Binder design against an ATP-cone domain

The target is an ATP-cone domain-containing protein from Candidatus Saccharibacteria, possibly one domain of a longer chain, and the binder is a 92-residue miniprotein. All structures here are models, and the effects on binding are computed estimates that no experiment has checked.

Target sequence: MNFVIKSNGVTEAYDSYKLEKSLIEAFRITKSPAGQAEHSTKYVLAEFQKWVQDKPEITSSDISRQVGKILGNIDPSTAYIFKNFKSII

Starting binder: DELIRLSKKQKQRILNLLKKTGFKGELAVRIADKDDDEPIDPKKIKLKKVKSLRIIGNKVVLHAINENGEDVIAQWDKNSEQAKRILEIAQQ

In silico complex, binder last:
Amino acid sequence: MNFVIKSNGVTEAYDSYKLEKSLIEAFRITKSPAGQAEHSTKYVLAEFQKWVQDKPEITSSDISRQVGKILGNIDPSTAYIFKNFKSII
Amino acid sequence: DELIRLSKKQKQRILNLLKKTGFKGELAVRIADKDDDEPIDPKKIKLKKVKSLRIIGNKVVLHAINENGEDVIAQWDKNSEQAKRILEIAQQ
Repeated sequence: MNFVIKSNGVTEAYDSYKLEKSLIEAFRITKSPAGQAEHSTKYVLAEFQKWVQDKPEITSSDISRQVGKILGNIDPSTAYIFKNFKSII
Repeated sequence: DELIRLSKKQKQRILNLLKKTGFKGELAVRIADKDDDEPIDPKKIKLKKVKSLRIIGNKVVLHAINENGEDVIAQWDKNSEQAKRILEIAQQ
């Protein structure tokens, strides 16, 4: 199990469903086709899981940085939206 | 999977231990908001404050702040010598 230190100092359990929703919203903003958005979201979640699995505790900034890097390799426009608009979501 | 509640005194004792001995044993230490590509020498990390201690699975996990205000996350196998010493301080 992984824990996330939020910017306000509170620690919560990592919830991949919250990350999934944020990714789908970023793809919606960039107007990606729904099938492509779903496929790309699954890929990003899987790659992030590989990174996080040996890290019992991470920060919200870790999520933004690492997911942004993974997403940036496949969809730079959506990566920009995810990194810059996640606080609105 | 357990937050270990630490008094201010216990946090200071853990901080003093780590300042005196440095990070030792089989552990992983990282600065949470930095890229993974930059190598981090545990001996060069200068801690300012201990924030929290947790047991997650077989790991003892410390959240601390370095002198630059950056989040430092260290994890030991709970059977390592330094983790046992830290847990001993947490029991006092």

The target's site centers on a loop running from Asp54 to Thr59. It is flanked by strand residues Phe3, Ile5 and Thr11, and by helical residues including Trp51, Asp62, Arg65 and Lys69. The binder meets it with four strands and a loop. Each variant carries mutations in the binder and is compared with the parent, the best design so far.

The first variant combines Arg30→Ser, Ala32→Tyr and Gln75→Tyr. On the target, Arg30 pairs with Asp62 and hydrogen-bonds to the Glu57 backbone, Ala32 touches Thr59, and Gln75 hydrogen-bonds to the Asp54 backbone. The variant is predicted to bind much more weakly, and its position on the target is uncertain. Lost hydrogen bonds or crowding by the tyrosines could be responsible.

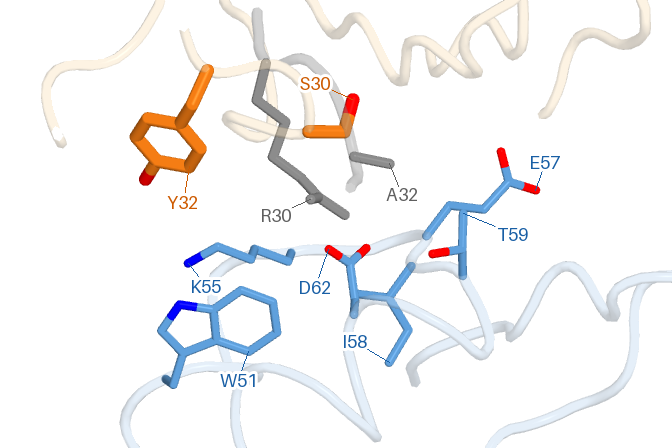
Arg30→Ser and Ala32→Tyr overlaid on the parent's pose near target Glu57, Thr59 and Asp62, with old side chains gray, new ones orange and target residues blue. Only one of the repeated predictions is pictured each time, with dashes for its possible hydrogen bonds; the text counts only contacts that most of the models share.

Arg54→Ser and Ile56→Phe alter the second strand, where Arg54 forms a salt bridge with target Glu57 and Ile56 rests against target Phe3 and Pro56. The pair is expected to reduce affinity and gives no reliable model of the complex. Serine cannot supply the salt bridge, which may account for the loss.

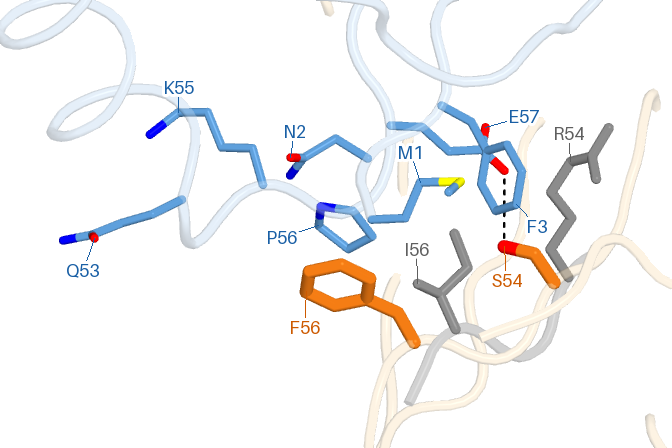
Arg54→Ser and Ile56→Phe near target Phe3, Pro56 and Glu57.

Next come Arg30→Lys, at the residue paired with target Asp62, Asp36→His, at a hydrogen bond to target Trp51, and Ile73→Val, beside target Glu57 and Ile58. Binding is predicted to weaken sharply, with no dependable placement. Two of these mutations look conservative, but lysine has different hydrogen-bonding geometry and valine has less reach. Histidine also removes a negative charge.

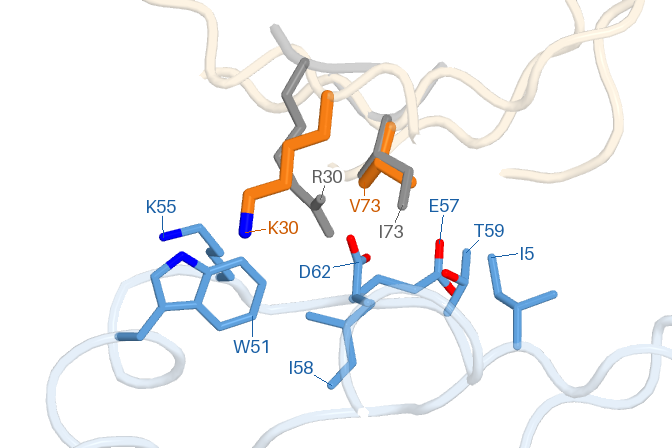
Arg30→Lys and Ile73→Val overlaid on the parent's pose near target Glu57, Ile58 and Asp62.

Lys59→Asp and Gln75→Pro replace two residues that lie against target Pro56. A large reduction in affinity is expected, and the binding geometry is unresolved. Proline may disrupt the fourth strand, while aspartate could be repelled by nearby target Asp54.

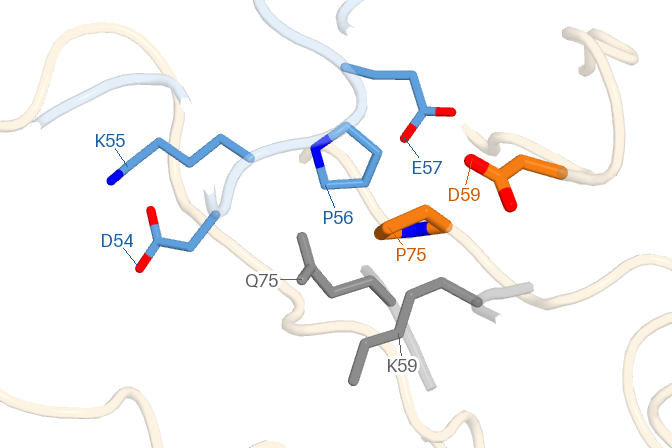
Lys59→Asp and Gln75→Pro near target Asp54 and Pro56.

Ile56→Asp and Val61→Glu change two hydrophobic residues that also contact target Pro56. This variant is predicted to bind far more weakly and cannot be placed reliably. Burying carboxylates against a proline ring probably costs them their water without offering a compensating partner.

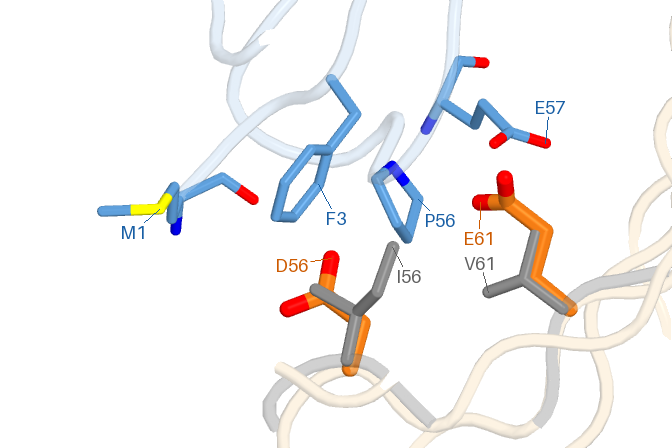
Ile56→Asp and Val61→Glu overlaid on the parent's pose near target Phe3 and Pro56.

In Ser52→Asn with Ile73→Tyr, the serine only grazes target Glu57, while the isoleucine contacts target Glu57 and Ile58. Predicted affinity is essentially unchanged, so the parent stays. Asn52 makes no lasting contact, and Tyr73 touches target Ile5 and Glu57 as binder His63 loses Ile5. One contact seems to have been traded for another.

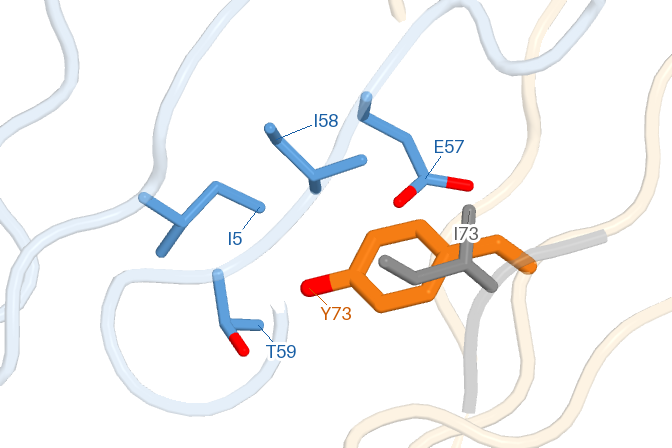
Ile73→Tyr near target Ile5, Glu57 and Ile58.

Another variant joins Asp35→Asn, Asp36→Lys and Val61→Ala. The old residues respectively brush target Arg65, hydrogen-bond to target Trp51 and cover target Pro56. These mutations are expected to reduce affinity greatly, and no clear arrangement emerges. A more positive binder loop may suit the nearby basic target residues poorly, and alanine offers less packing surface.

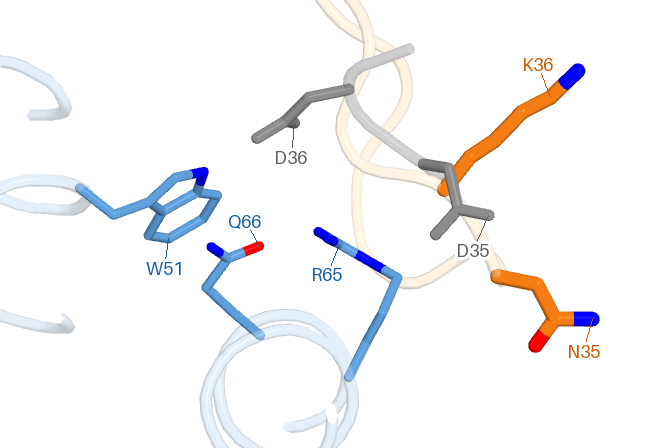
Asp35→Asn and Asp36→Lys overlaid on the parent's pose near target Trp51 and Arg65.

Glu26→Val changes a loop residue with no persistent target contact, and Ile56→Val shortens the side chain against target Phe3 and Pro56. The variant is predicted to bind more tightly and becomes the parent. Val26 stays clear of the target, while Val56 keeps both contacts and adds target Met1. Binder Arg54 shifts its packing from target Thr11 to Phe3. A closer fit to the target's N-terminus may help, although an indirect effect of Val26 is possible.

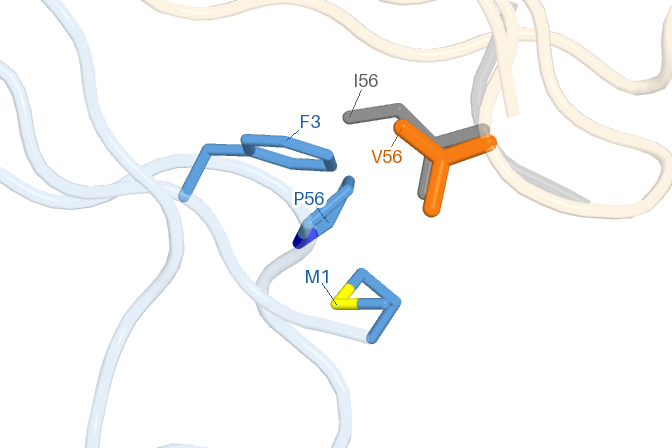
Ile56→Val near target Met1, Phe3 and Pro56.

Asp33→Arg and Asp35→Phe follow. Asp33 hydrogen-bonds to target Thr59 but sits near the like charge of target Asp62, and in this parent Asp35 pairs with target Lys69. Little change in binding is predicted, and neither mutation is kept. Arg33 makes a backbone hydrogen bond with target Arg65, which Phe35 hardly reaches. Binder Asp37 gains a salt bridge to that arginine, while binder Asp36 loses its bonds to target Trp51 and Lys55. The gains and losses appear to cancel.

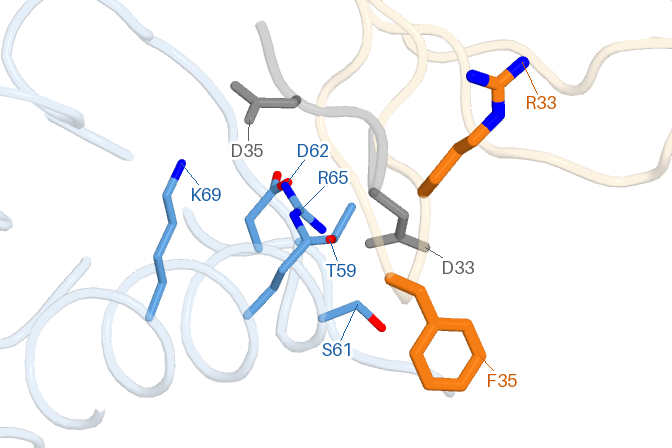
Asp33→Arg and Asp35→Phe near target Thr59, Asp62, Arg65 and Lys69.

Arg30→Tyr, Arg54→Met and Lys59→Arg are then combined. The arginines form salt bridges with target Asp62 and Glu57, respectively, and Lys59 lightly touches target Asp54 and Pro56. The combination is predicted to weaken binding severely and leaves the complex poorly defined. Both salt bridges are forfeited, but their separate costs cannot be read from this result.

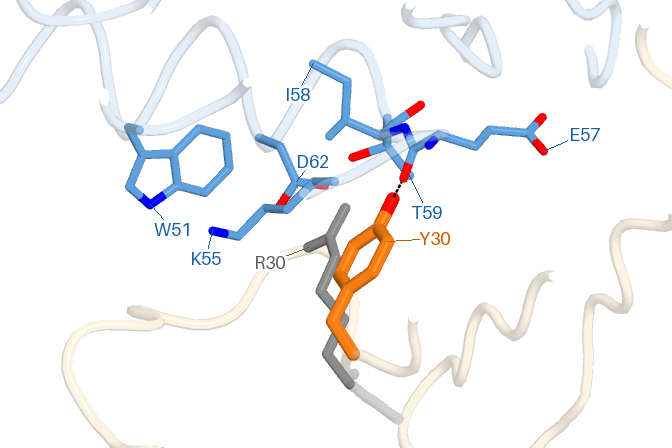
Arg30→Tyr near target Lys55, Glu57 and Asp62.

Arg30→Tyr appears again, now with Asp33→Gly and Ser80→Asp. Arg30 pairs with target Asp62 but lies near the positive target Arg65, Asp33 sits close to that same Asp62, and Ser80 has no stable target contact. The set is expected to enhance affinity, and all three mutations are carried forward. Tyr30 lies along target Lys55, Pro56 and Glu57 and retains the hydrogen bond to the Glu57 backbone. Gly33 makes backbone hydrogen bonds with target Asp62 and Arg65, while Asp80 remains off the interface and Val56 loosens its packing. Broader contact at position 30 and relief of two repulsions plausibly explain the gain. Since tyrosine is accommodated here, the preceding loss more likely arose at position 54 or 59.

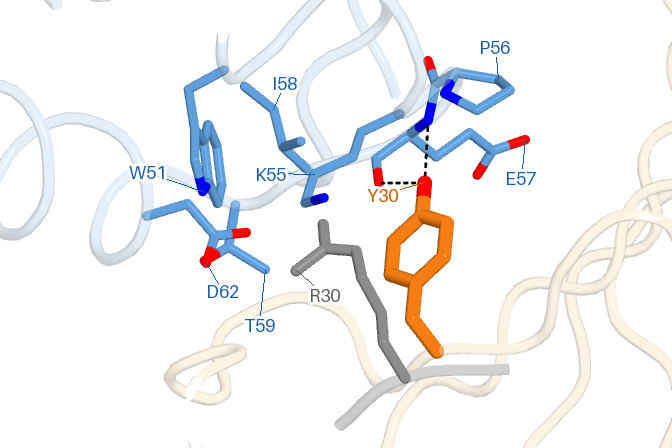
Arg30→Tyr near target Lys55, Pro56, Glu57 and Asp62.

In the new parent, Asp35 forms salt bridges with target Arg65 and Lys69, and Val61 contacts target Pro56. Asp35→Ser with Val61→Ile is predicted to weaken binding. Ile61 keeps the proline contact, but Ser35 merely skims Arg65, and binder Asp36 loses its salt bridge to target Lys55. Reduced charge pairing is the likelier cause, though the earlier neutral result with Phe35 suggests that other changes can offset it.

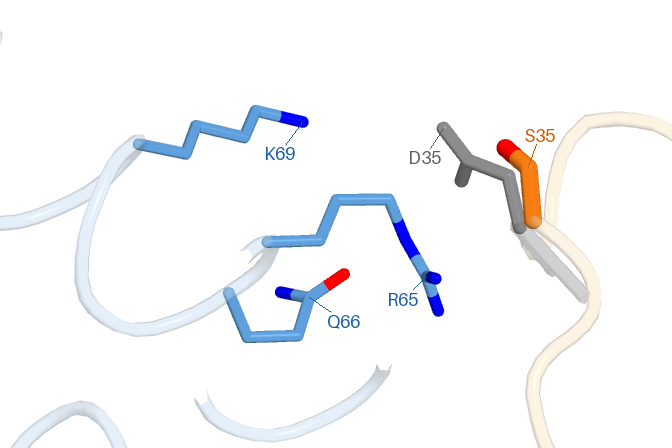
Asp35→Ser near target Arg65 and Lys69.

Ala32→Ser and Ile73→Lys affect residues that now touch target Ile58 and Glu57, respectively. Much weaker binding is predicted, without a trustworthy model of the interface. Although lysine might in principle pair with Glu57, both mutations put polar groups where nonpolar packing may matter more.

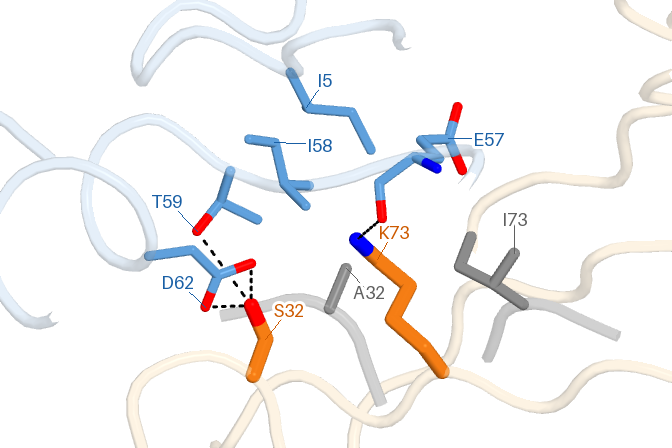
Ala32→Ser and Ile73→Lys near target Glu57 and Ile58.

Lys34→Glu and Ser52→Asp involve peripheral residues, the lysine just reaching target Asp62 and Arg65 and the serine just reaching target Glu57. They are expected to reduce affinity. Glu34 makes a backbone hydrogen bond with target Arg65, and Asp52 has no sustained contact. The contacts do not explain the loss, though added negative charge near two target acids could contribute.

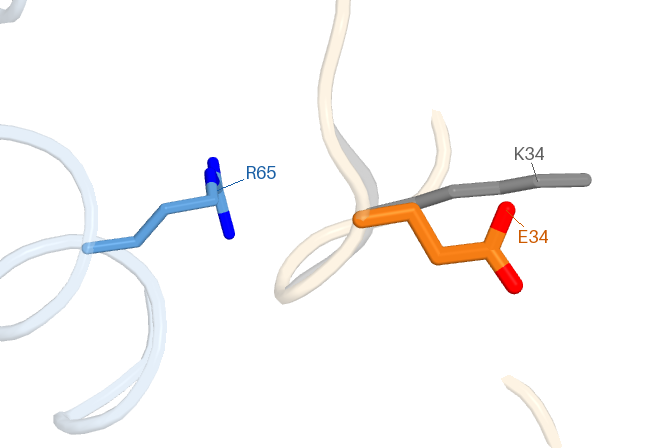
Lys34→Glu near target Arg65.

Asp37→Asn and Asp71→Lys replace an aspartate paired with target Lys69 and another resting on target Ile5. The variant is predicted to bind much more weakly, in an uncertain orientation. Asparagine cannot preserve the ion pair, and lysine may fit poorly beside the isoleucine.

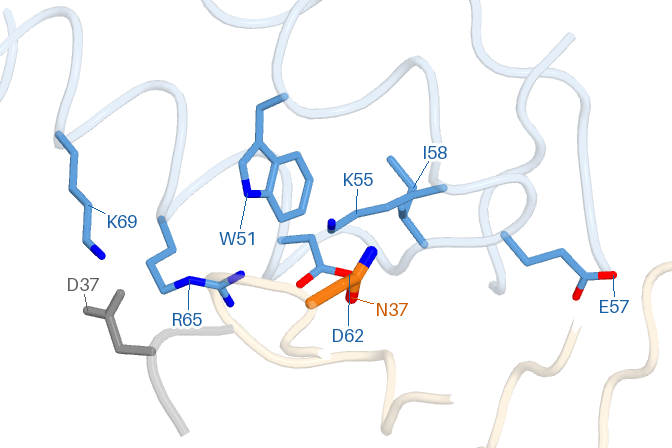
Asp37→Asn overlaid on the parent's pose near target Arg65 and Lys69.

With Asp36→Phe and Asp71→Phe, aromatic rings replace the aspartate bonded to target Trp51 and Lys55 and the one beside target Ile5. Expected affinity falls steeply, and the model does not settle on a binding mode. Phenylalanine can form neither the hydrogen bond nor the salt bridge of Asp36, and hydrophobic surface apparently does not compensate.

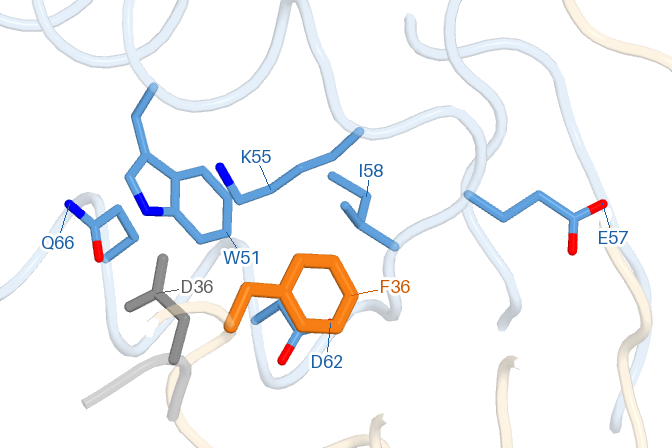
Asp36→Phe near target Trp51 and Lys55.

Asp37→Asn is next paired with Arg54→Gln, at residues that form salt bridges with target Lys69 and Glu57, respectively. Binding is predicted to weaken greatly, and the placement is doubtful. Both amides remain polar, which suggests that charge itself matters at one or both positions.

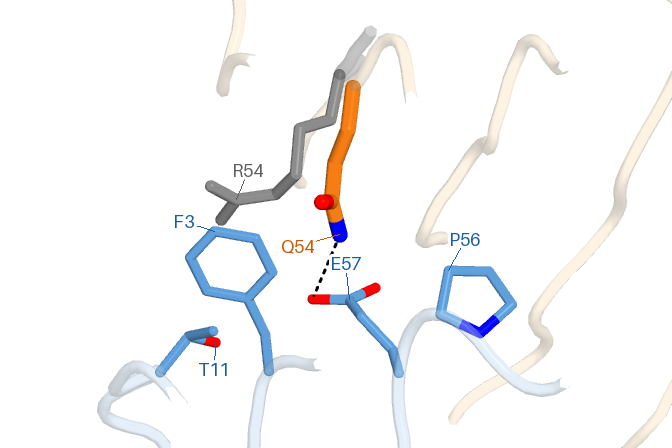
Arg54→Gln near target Phe3, Thr11 and Glu57.

Val56→Trp and His63→Arg act on the second and third strands. Val56 by now makes only glancing contact with target Met1, Phe3 and Pro56, while His63 lies against target Ile5. This variant is predicted to bind far more tightly and becomes the parent. Trp56 spreads over target Asp54, Lys55 and Pro56 and hydrogen-bonds to the target's Met1 backbone. Arg63 keeps the Ile5 contact and adds a hydrogen bond to the backbone of target Gly9. Binder Asp1 also engages target Met1 and Phe3, although Ala32 loses target Ile58. Both larger side chains combine packing with a backbone hydrogen bond, and either or both may drive the gain.

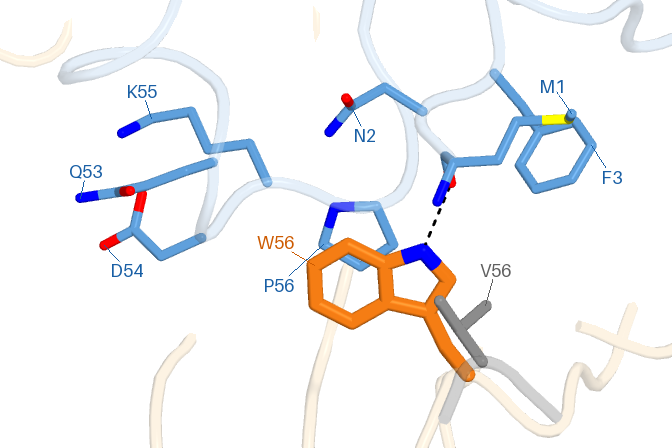
Val56→Trp near target Met1, Asp54, Lys55 and Pro56.

Tyr30→Gln and Asp36→His replace the ring lying along target Lys55 to Glu57 and the acid bonded to target Trp51 and Lys55. The mutations are expected to reduce affinity, and the parent is retained. Gln30 touches only Lys55, and His36 makes no consistent contact. Thinner packing and lost polar bonds probably share the cost.

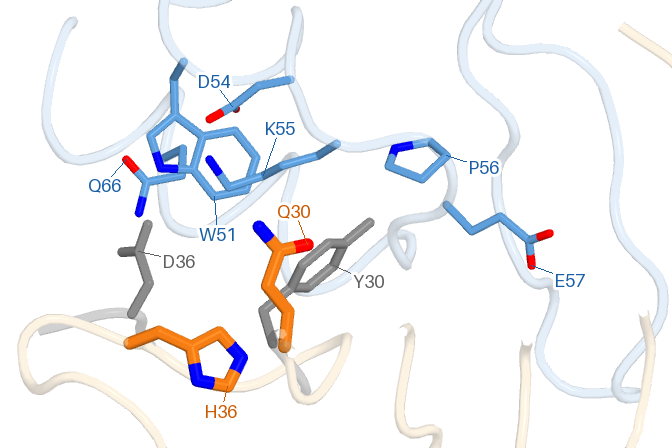
Tyr30→Gln and Asp36→His near target Trp51, Lys55, Pro56 and Glu57.

The best design overall is therefore the variant that introduced Trp56 and Arg63. Relative to the starting binder it carries Glu26→Val, Arg30→Tyr, Asp33→Gly, Ile56→Trp, His63→Arg and Ser80→Asp. It is predicted to bind far more tightly than the start, and its interface is modeled with confidence.

Final binder: DELIRLSKKQKQRILNLLKKTGFKGVLAVYIAGKDDDEPIDPKKIKLKKVKSLRIWGNKVVLRAINENGEDVIAQWDKNDEQAKRILEIAQQ

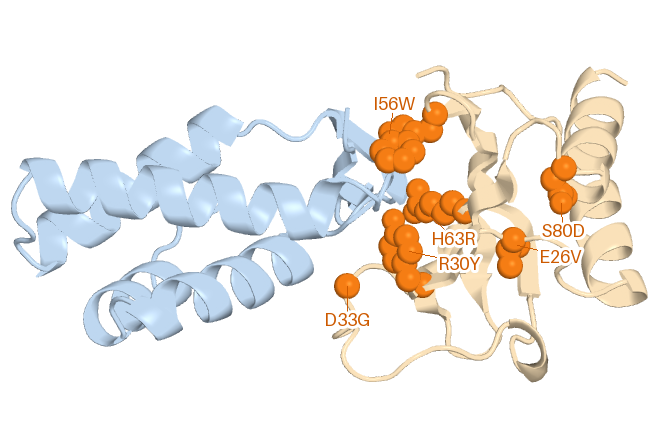
The final complex, with the target pale blue, the binder pale orange and side chains that differ from the start as orange spheres.

Because mutations always came in groups, the preferences at individual positions are inferences. The predictions favor covering the target's loop around Pro56 with binder Tyr30 and Trp56, aromatic residues that also hydrogen-bond to the target's backbone. Binder Val61 and Ile73 add nonpolar packing, and Gln75 bonds to the backbone of target Asp54. Toward the target's strands, the favored binder has Arg63 reaching Ile5 and Gly9, Asp71 beside Ile5, and Arg54 paired with Glu57.

On the helical side, the predictions favor binder Gly33 followed by an acidic stretch, with Asp35 and Asp37 facing target Arg65 and Lys69, and Asp36 holding target Trp51 and Lys55. Every variant that replaces binder Asp36, Asp37, Arg54, Val61, Asp71 or Gln75 is predicted to bind more weakly. The models also argue against acids next to target Pro56, proline in the binder's fourth strand, and hydrophobic bulk that displaces a salt bridge without supplying new contacts.